Side-chain changes in a minibinder against an Apea-like HEPN domain-containing protein

The target is a bacterial Apea-like HEPN domain-containing protein.

Target sequence: MKGSSFDSCRYCFPAIIMFCTAFESYLNETIEFSRTLAIKQDTNNKESILKRIDDIKKAKEIKDKIKLFYKGYDSEDVGIDTNGSTYQNLIALFRLRNEIIHYSPDMTAGNKWPIRTKEAFFKSNPKIKENTTWTTTFGAVSVAKWAHDTTIAAIRLFAKISGSQDPFGEETPYPWHW

Starting binder: MSRFFPVWKVAFYLAAGLRNLDSIERFLERLKKADDREEIRRVLREEFGVDVGEDVYEGFRDIVRLLRKEERR

The two are predicted to dock like this:
Amino acid sequence: MKGSSFDSCRYCFPAIIMFCTAFESYLNETIEFSRTLAIKQDTNNKESILKRIDDIKKAKEIKDKIKLFYKGYDSEDVGIDTNGSTYQNLIALFRLRNEIIHYSPDMTAGNKWPIRTKEAFFKSNPKIKENTTWTTTFGAVSVAKWAHDTTIAAIRLFAKISGSQDPFGEETPYPWHW
Amino acid sequence: MSRFFPVWKVAFYLAAGLRNLDSIERFLERLKKADDREEIRRVLREEFGVDVGEDVYEGFRDIVRLLRKEERR
């Protein structure tokens, strides 16, 4: 019944999972729209587009799926900058989600920090302070807000790279209210 | 129906307001008890009036597993 650990399991960690789910859903809806359009228009590059979509869907690691997703279908497309903060935060977000999913309350005191998630997270978020354990560090409202902002940035970047309209528009999305 | 309301926005906006849901405790309790895909879909339809695709379902199934782990403590 204590606040931080109980609150993190009830709100912060579910929210982090849901932001990852939102990005995965965005990716899948986007590639299905592309598949439908390629079939309907029957363009010369239809088979190349369908092959790329299949490769995206078959990717086993989220980092590879993300890189393929942002690359687009034009051979001149550059894709996402893997050294950029948007990519690094997005990868850290998905690694954090995986740690949350595999979290065991019985093993919390003995669990090692997921080093790559820790380093990427704090590099991108220098204002967030490290606590005693990874669960108390990442089970904070500020981390749920970071996941929110990371998801927005990732989706906006894809819209920019692909020439799509920003799905959040010029106005601030629904205000974060925790 | 799916043209006007992208399923990814459902997950995004629920996450952005999760703590402020009036029925958050009821929602989480119902979600924790869901045993399969159809029960999760029913909870989302009844609580929020939305249908979800396979990938959004997967995210909620992960949340169910998380909530059940915490109950075992």

Every structure described here, and every gain, loss or tie in binding, is a computed estimate rather than a measurement.

1. The first mutant is A16E, in binder helix 1, where Ala16 makes a backbone hydrogen bond to target Trp178. Predicted affinity is lower, so the starting binder remains the working design. Glu16 reaches target Phe19 and hydrogen-bonds to His148, but the binder shifts and its Ala15 loses a backbone bond to target Trp178. The larger, charged side chain probably fits poorly in this arrangement.

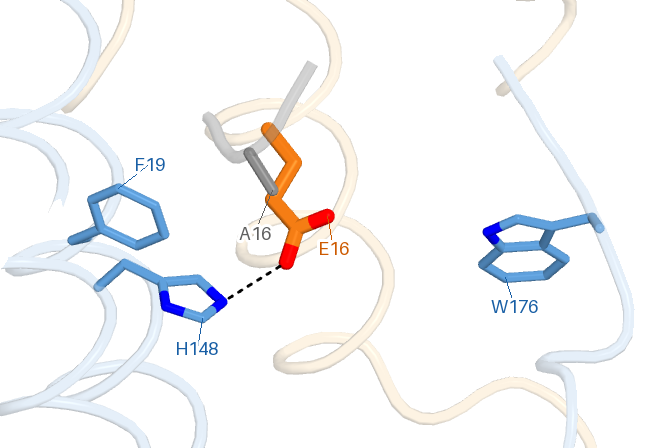
A16E near target Phe19, His148 and Trp176, with the old side chain gray, the new one orange and target residues blue. Here and below, any dashes link polar atoms that lie close in one sampled model; some don't hold up in repeat predictions, and the text doesn't count them.

2. L21E replaces a helix 2 leucine that has no steady contact with the target. The mutant scores about level with the working design and is not kept. Glu21 finds no lasting partner either, which may be why the charge is tolerated.

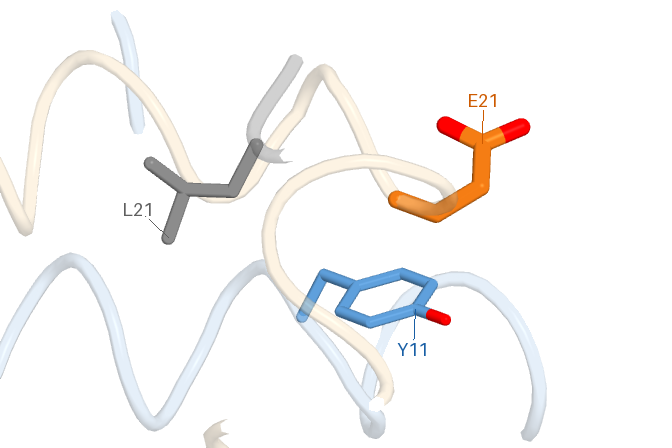
L21E near target Tyr11, with the old binder laid onto the new pose.

3. Y13F, R19M and D55S come together. Binder Tyr13 rests against target Tyr174, Arg19 against target Tyr11 and Trp178, and Asp55 against target Ser25 and Asn28, hydrogen-bonding to the latter. The set is predicted to impair binding and is dropped. No reliable bound structure emerges. Each replacement removes a polar group, but their effects cannot be separated.

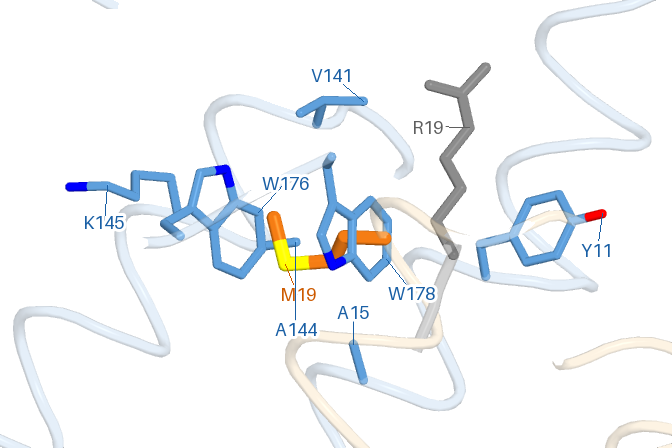
R19M near target Tyr11, Trp176 and Trp178, with the mutant laid onto the earlier pose.

4. F12L is combined with A16E and L21E. Binder Phe12 fills a mostly hydrophobic pocket of target Phe19, His148, Thr151, Ile152 and Phe168; Ala16 bonds to target Trp178, and Leu21 has no steady partner. Predicted affinity is far higher, and this becomes the working design. Leu12 now lies against target Trp176, while both glutamates only graze the target. The binder shifts, with its Phe4 taking over target Ser25 and Tyr26 from its Trp8.

Helix 1 seems to have slid by about one turn, perhaps seating its aromatic rings better. Neither glutamate helps alone, but F12L is never tested alone, so the credit belongs to the combination.

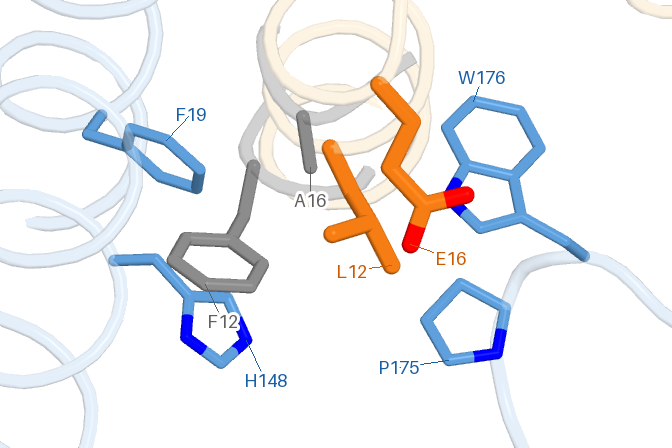
F12L and A16E near target Phe19, His148, Pro175 and Trp176, with the old binder laid onto the new pose.

5. Next come F5Q, A11M and D62M. Binder Phe5 touches target Phe168, Ala11 sits against target Met18 and Phe19, and Asp62 meets target Ile101. This mutant scores below the working design and is set aside. Gln5 has no steady contact, Met11 lies over target Met18, Thr21 and Ala22, and Met62 adds target Ile17. The binder moves again, with Trp8 returning to target Ser25. Losing a ring or enlarging Ala11 could be undoing the shifted arrangement.

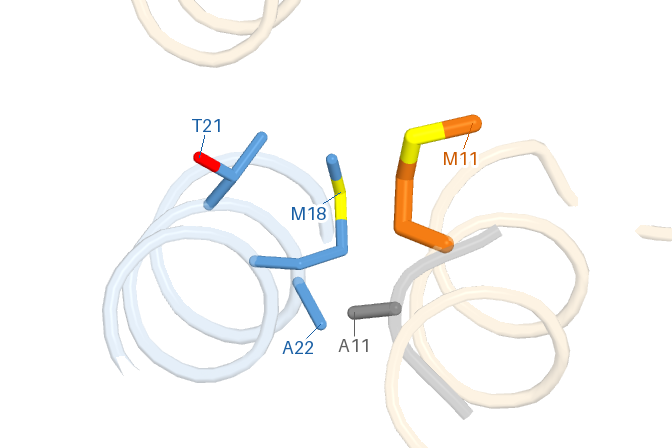
A11M by target Met18, Thr21 and Ala22, with the old binder laid onto the new pose.

6. L18V shortens a helix 1 residue that leans on target Tyr11. It is predicted to improve binding and joins the working design. Val18 touches target Trp178 instead, while binder Phe4 gains target Ala22 and binder Trp8 trades that contact for target Thr151. The smaller side chain may let the helix settle more snugly.

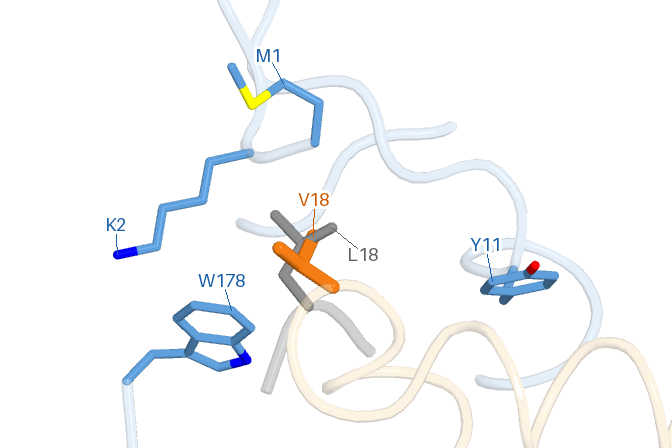
L18V with target Met1, Lys2, Tyr11 and Trp178.

7. V56W puts a large ring in helix 4, where Val56 contacts target Thr21. The mutant scores far below the working design and is discarded. Trp56 hydrogen-bonds to target Ser25, but neighboring binder Asp55 loses its bond to target Asn28. The indole is probably too bulky to lie against this target helix without disturbing its neighbors.

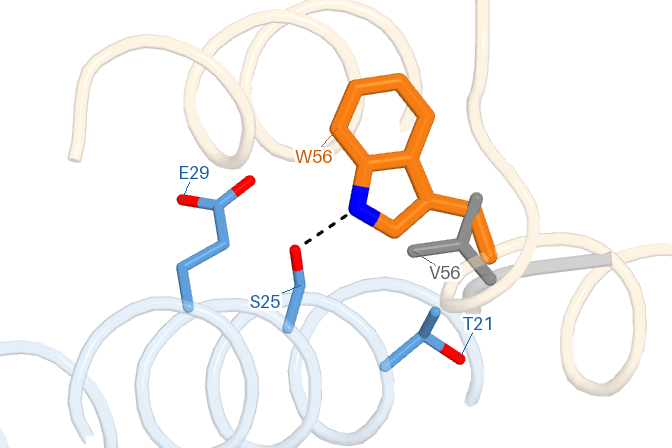
V56W beside target Thr21, Ser25 and Glu29.

8. D62T changes the helix 4 aspartate lying against target Ile101. Predicted affinity is much lower, and Asp62 stays. The model cannot place this mutant with confidence, so no contacts explain the drop. One possibility is that threonine, branched close to the backbone, suits the helix poorly.

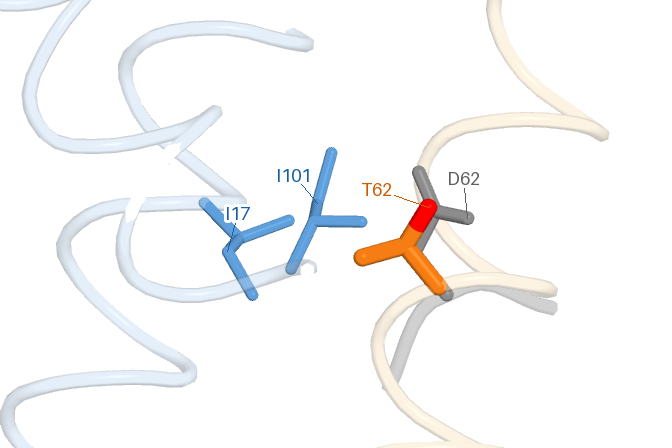
D62T near target Ile17 and Ile101.

9. This mutant carries V7I, E25M and D55E. Binder Val7 touches target Met18, Thr21 and Ala22. Binder Glu25 forms a salt bridge with target Arg10 and a hydrogen bond with Tyr11, while binder Asp55 hydrogen-bonds to target Asn28. Predicted affinity falls, and none of the three is kept. Ile7 loses target Met18, and Met25 and Glu55 still touch their partners but without the polar bonds. Those bonds plausibly matter, though no replacement is isolated.

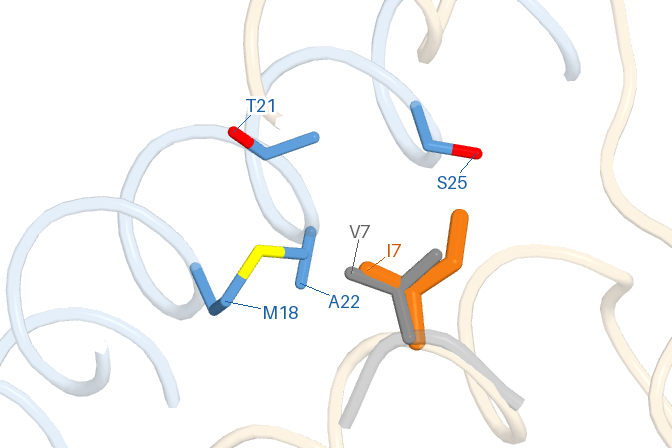
V7I among target Met18, Thr21, Ala22 and Ser25.

10. K69W replaces a helix 4 lysine that hydrogen-bonds to the backbone of target Ile101 and Tyr103. The change is predicted to impair binding, so the lysine remains. Trp69 lies along target Tyr103, Ser104 and Pro105 without those bonds. Exposed backbone carbonyls at the end of a helix probably suit an amino group better than a ring.

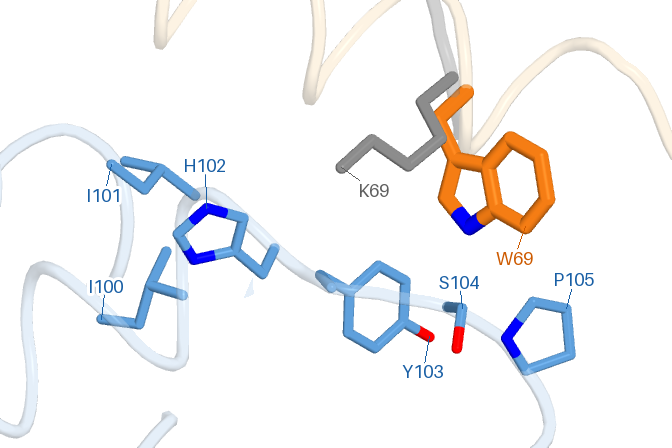
K69W beside the target stretch from Ile100 to Pro105.

11. I63Y alters a helix 4 residue nestled against target Pro14, Ile17 and Met18. The mutant scores well below the working design and goes no further. Its bound position is too uncertain to read contacts from. A long ring with a polar tip is likely a poor match for this close, hydrophobic patch.

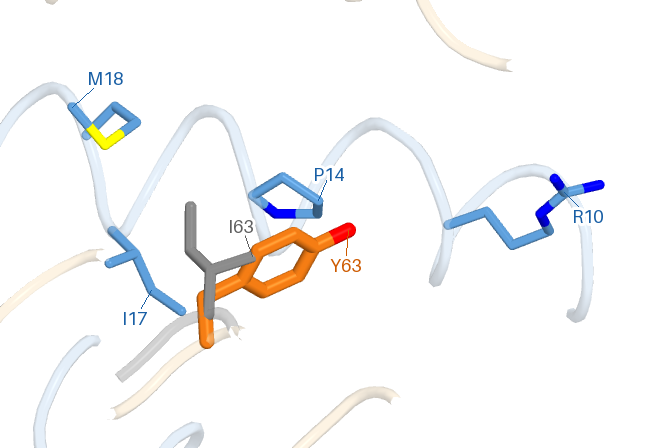
I63Y with target Arg10, Pro14, Ile17 and Met18.

12. F4N acts near the start of helix 1, where Phe4 is surrounded by target Ala22, Ser25, Tyr26, Ile155, Pro167 and Phe168. Predicted affinity is far lower, and Phe4 is retained. Asn4 only brushes target Ala22, Tyr26 and Glu29, and binder Arg3 loses its backbone bond to that glutamate. A small amide presumably leaves the pocket unfilled, and new polar contacts elsewhere do not compensate.

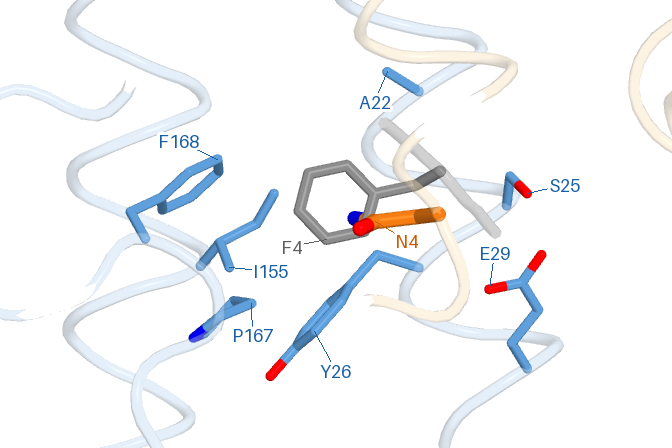
F4N among target Ala22, Ser25, Tyr26, Glu29, Ile155, Pro167 and Phe168.

13. R3E reverses a charge in the binder's N-terminal loop, where Arg3 makes a backbone hydrogen bond to target Glu29. It scores below the working design and is left behind. The backbone bond survives, but Glu3 brings its own negative charge close to that target glutamate, making repulsion the likely cause.

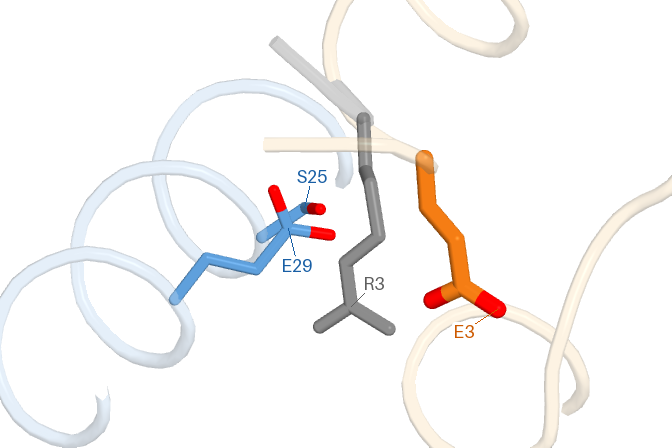
R3E near target Ser25 and Glu29.

14. R73S replaces the binder's C-terminal arginine, which has no steady target contact. Predicted affinity is higher, and the mutant becomes the working design. Ser73 only skims target Pro105, but binder Lys69 gains a hydrogen bond to the backbone of target Ile100. Removing a long, positive neighbor may help the lysine settle, though the contacts offer only modest evidence.

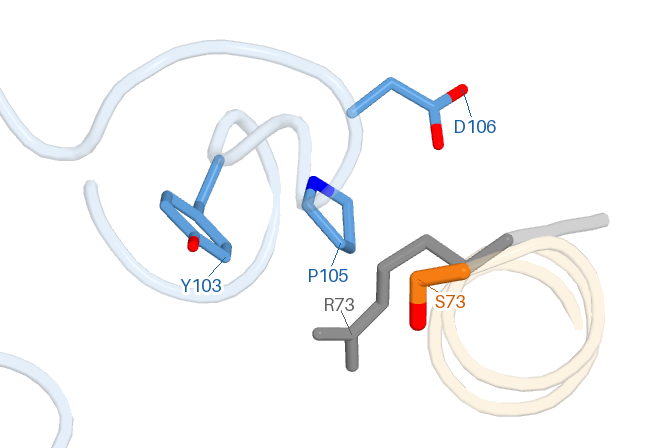
R73S near target Tyr103, Pro105 and Asp106.

15. E16G, I24V and E29S are made together. Binder Glu16 grazes target His177 and Trp178, Ile24 rests on target Tyr11, and the binder's own Glu29 forms a salt bridge with target Arg10. The trio is predicted to impair binding and is not adopted. Gly16 hardly contacts the target, Val24 keeps target Tyr11, and Ser29 loses the bridge. The binder's first three residues also lose contacts. Either the missing charge pair or a helix loosened by glycine could contribute.

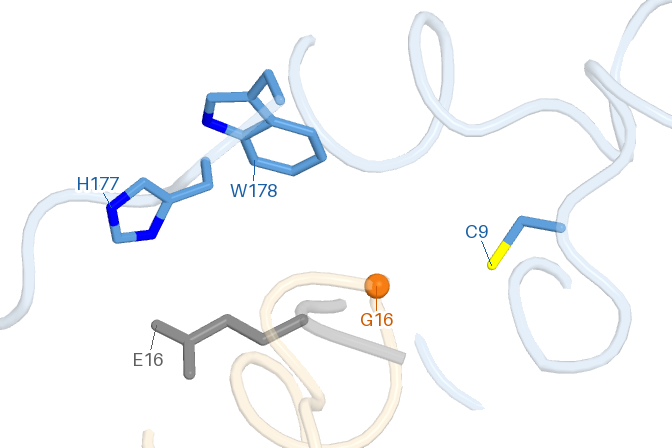
E16G with target Cys9, His177 and Trp178.

The best design overall is mutant 14, which carries F12L, A16E, L18V, L21E and R73S. Its predicted affinity is far higher than the starting binder's, and its interface is modelled with confidence.

Final binder: MSRFFPVWKVALYLAEGVRNEDSIERFLERLKKADDREEIRRVLREEFGVDVGEDVYEGFRDIVRLLRKEERS

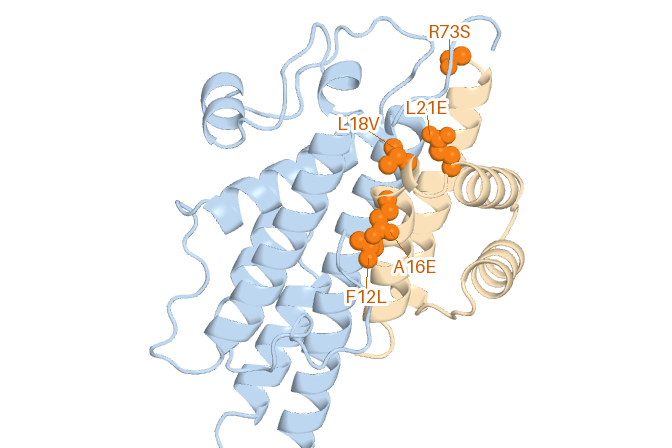
The final complex, with the target pale blue, the binder pale orange and side chains that differ from the start shown as orange spheres.

For this target, the predictions favor two aromatic anchors one turn apart on binder helix 1. Phe4 fills the pocket at target Ala22, Tyr26, Ile155 and Phe168, while Trp8 occupies the one at target Phe19, His148, Thr151 and Ile152, originally held by Phe12. Smaller hydrophobic residues accompany them: Ala11, Leu12 and Val18. On helix 4, compact aliphatic side chains are preferred, with Val56 against target Thr21 and Ile63 against target Pro14, Ile17 and Met18.

Around this core, the models favor Lys69 for the target backbone at Ile100, Ile101 and Tyr103, Asp62 beside target Ile101, and serine over arginine at binder position 73. Binder Glu25 and Glu29 facing target Arg10, and Asp55 facing target Asn28, also look worth keeping, although they are changed only in groups. The predictions argue against a small polar residue at binder position 4, large rings at 56, 63 or 69, threonine at 62, and a negative charge at 3, beside target Glu29.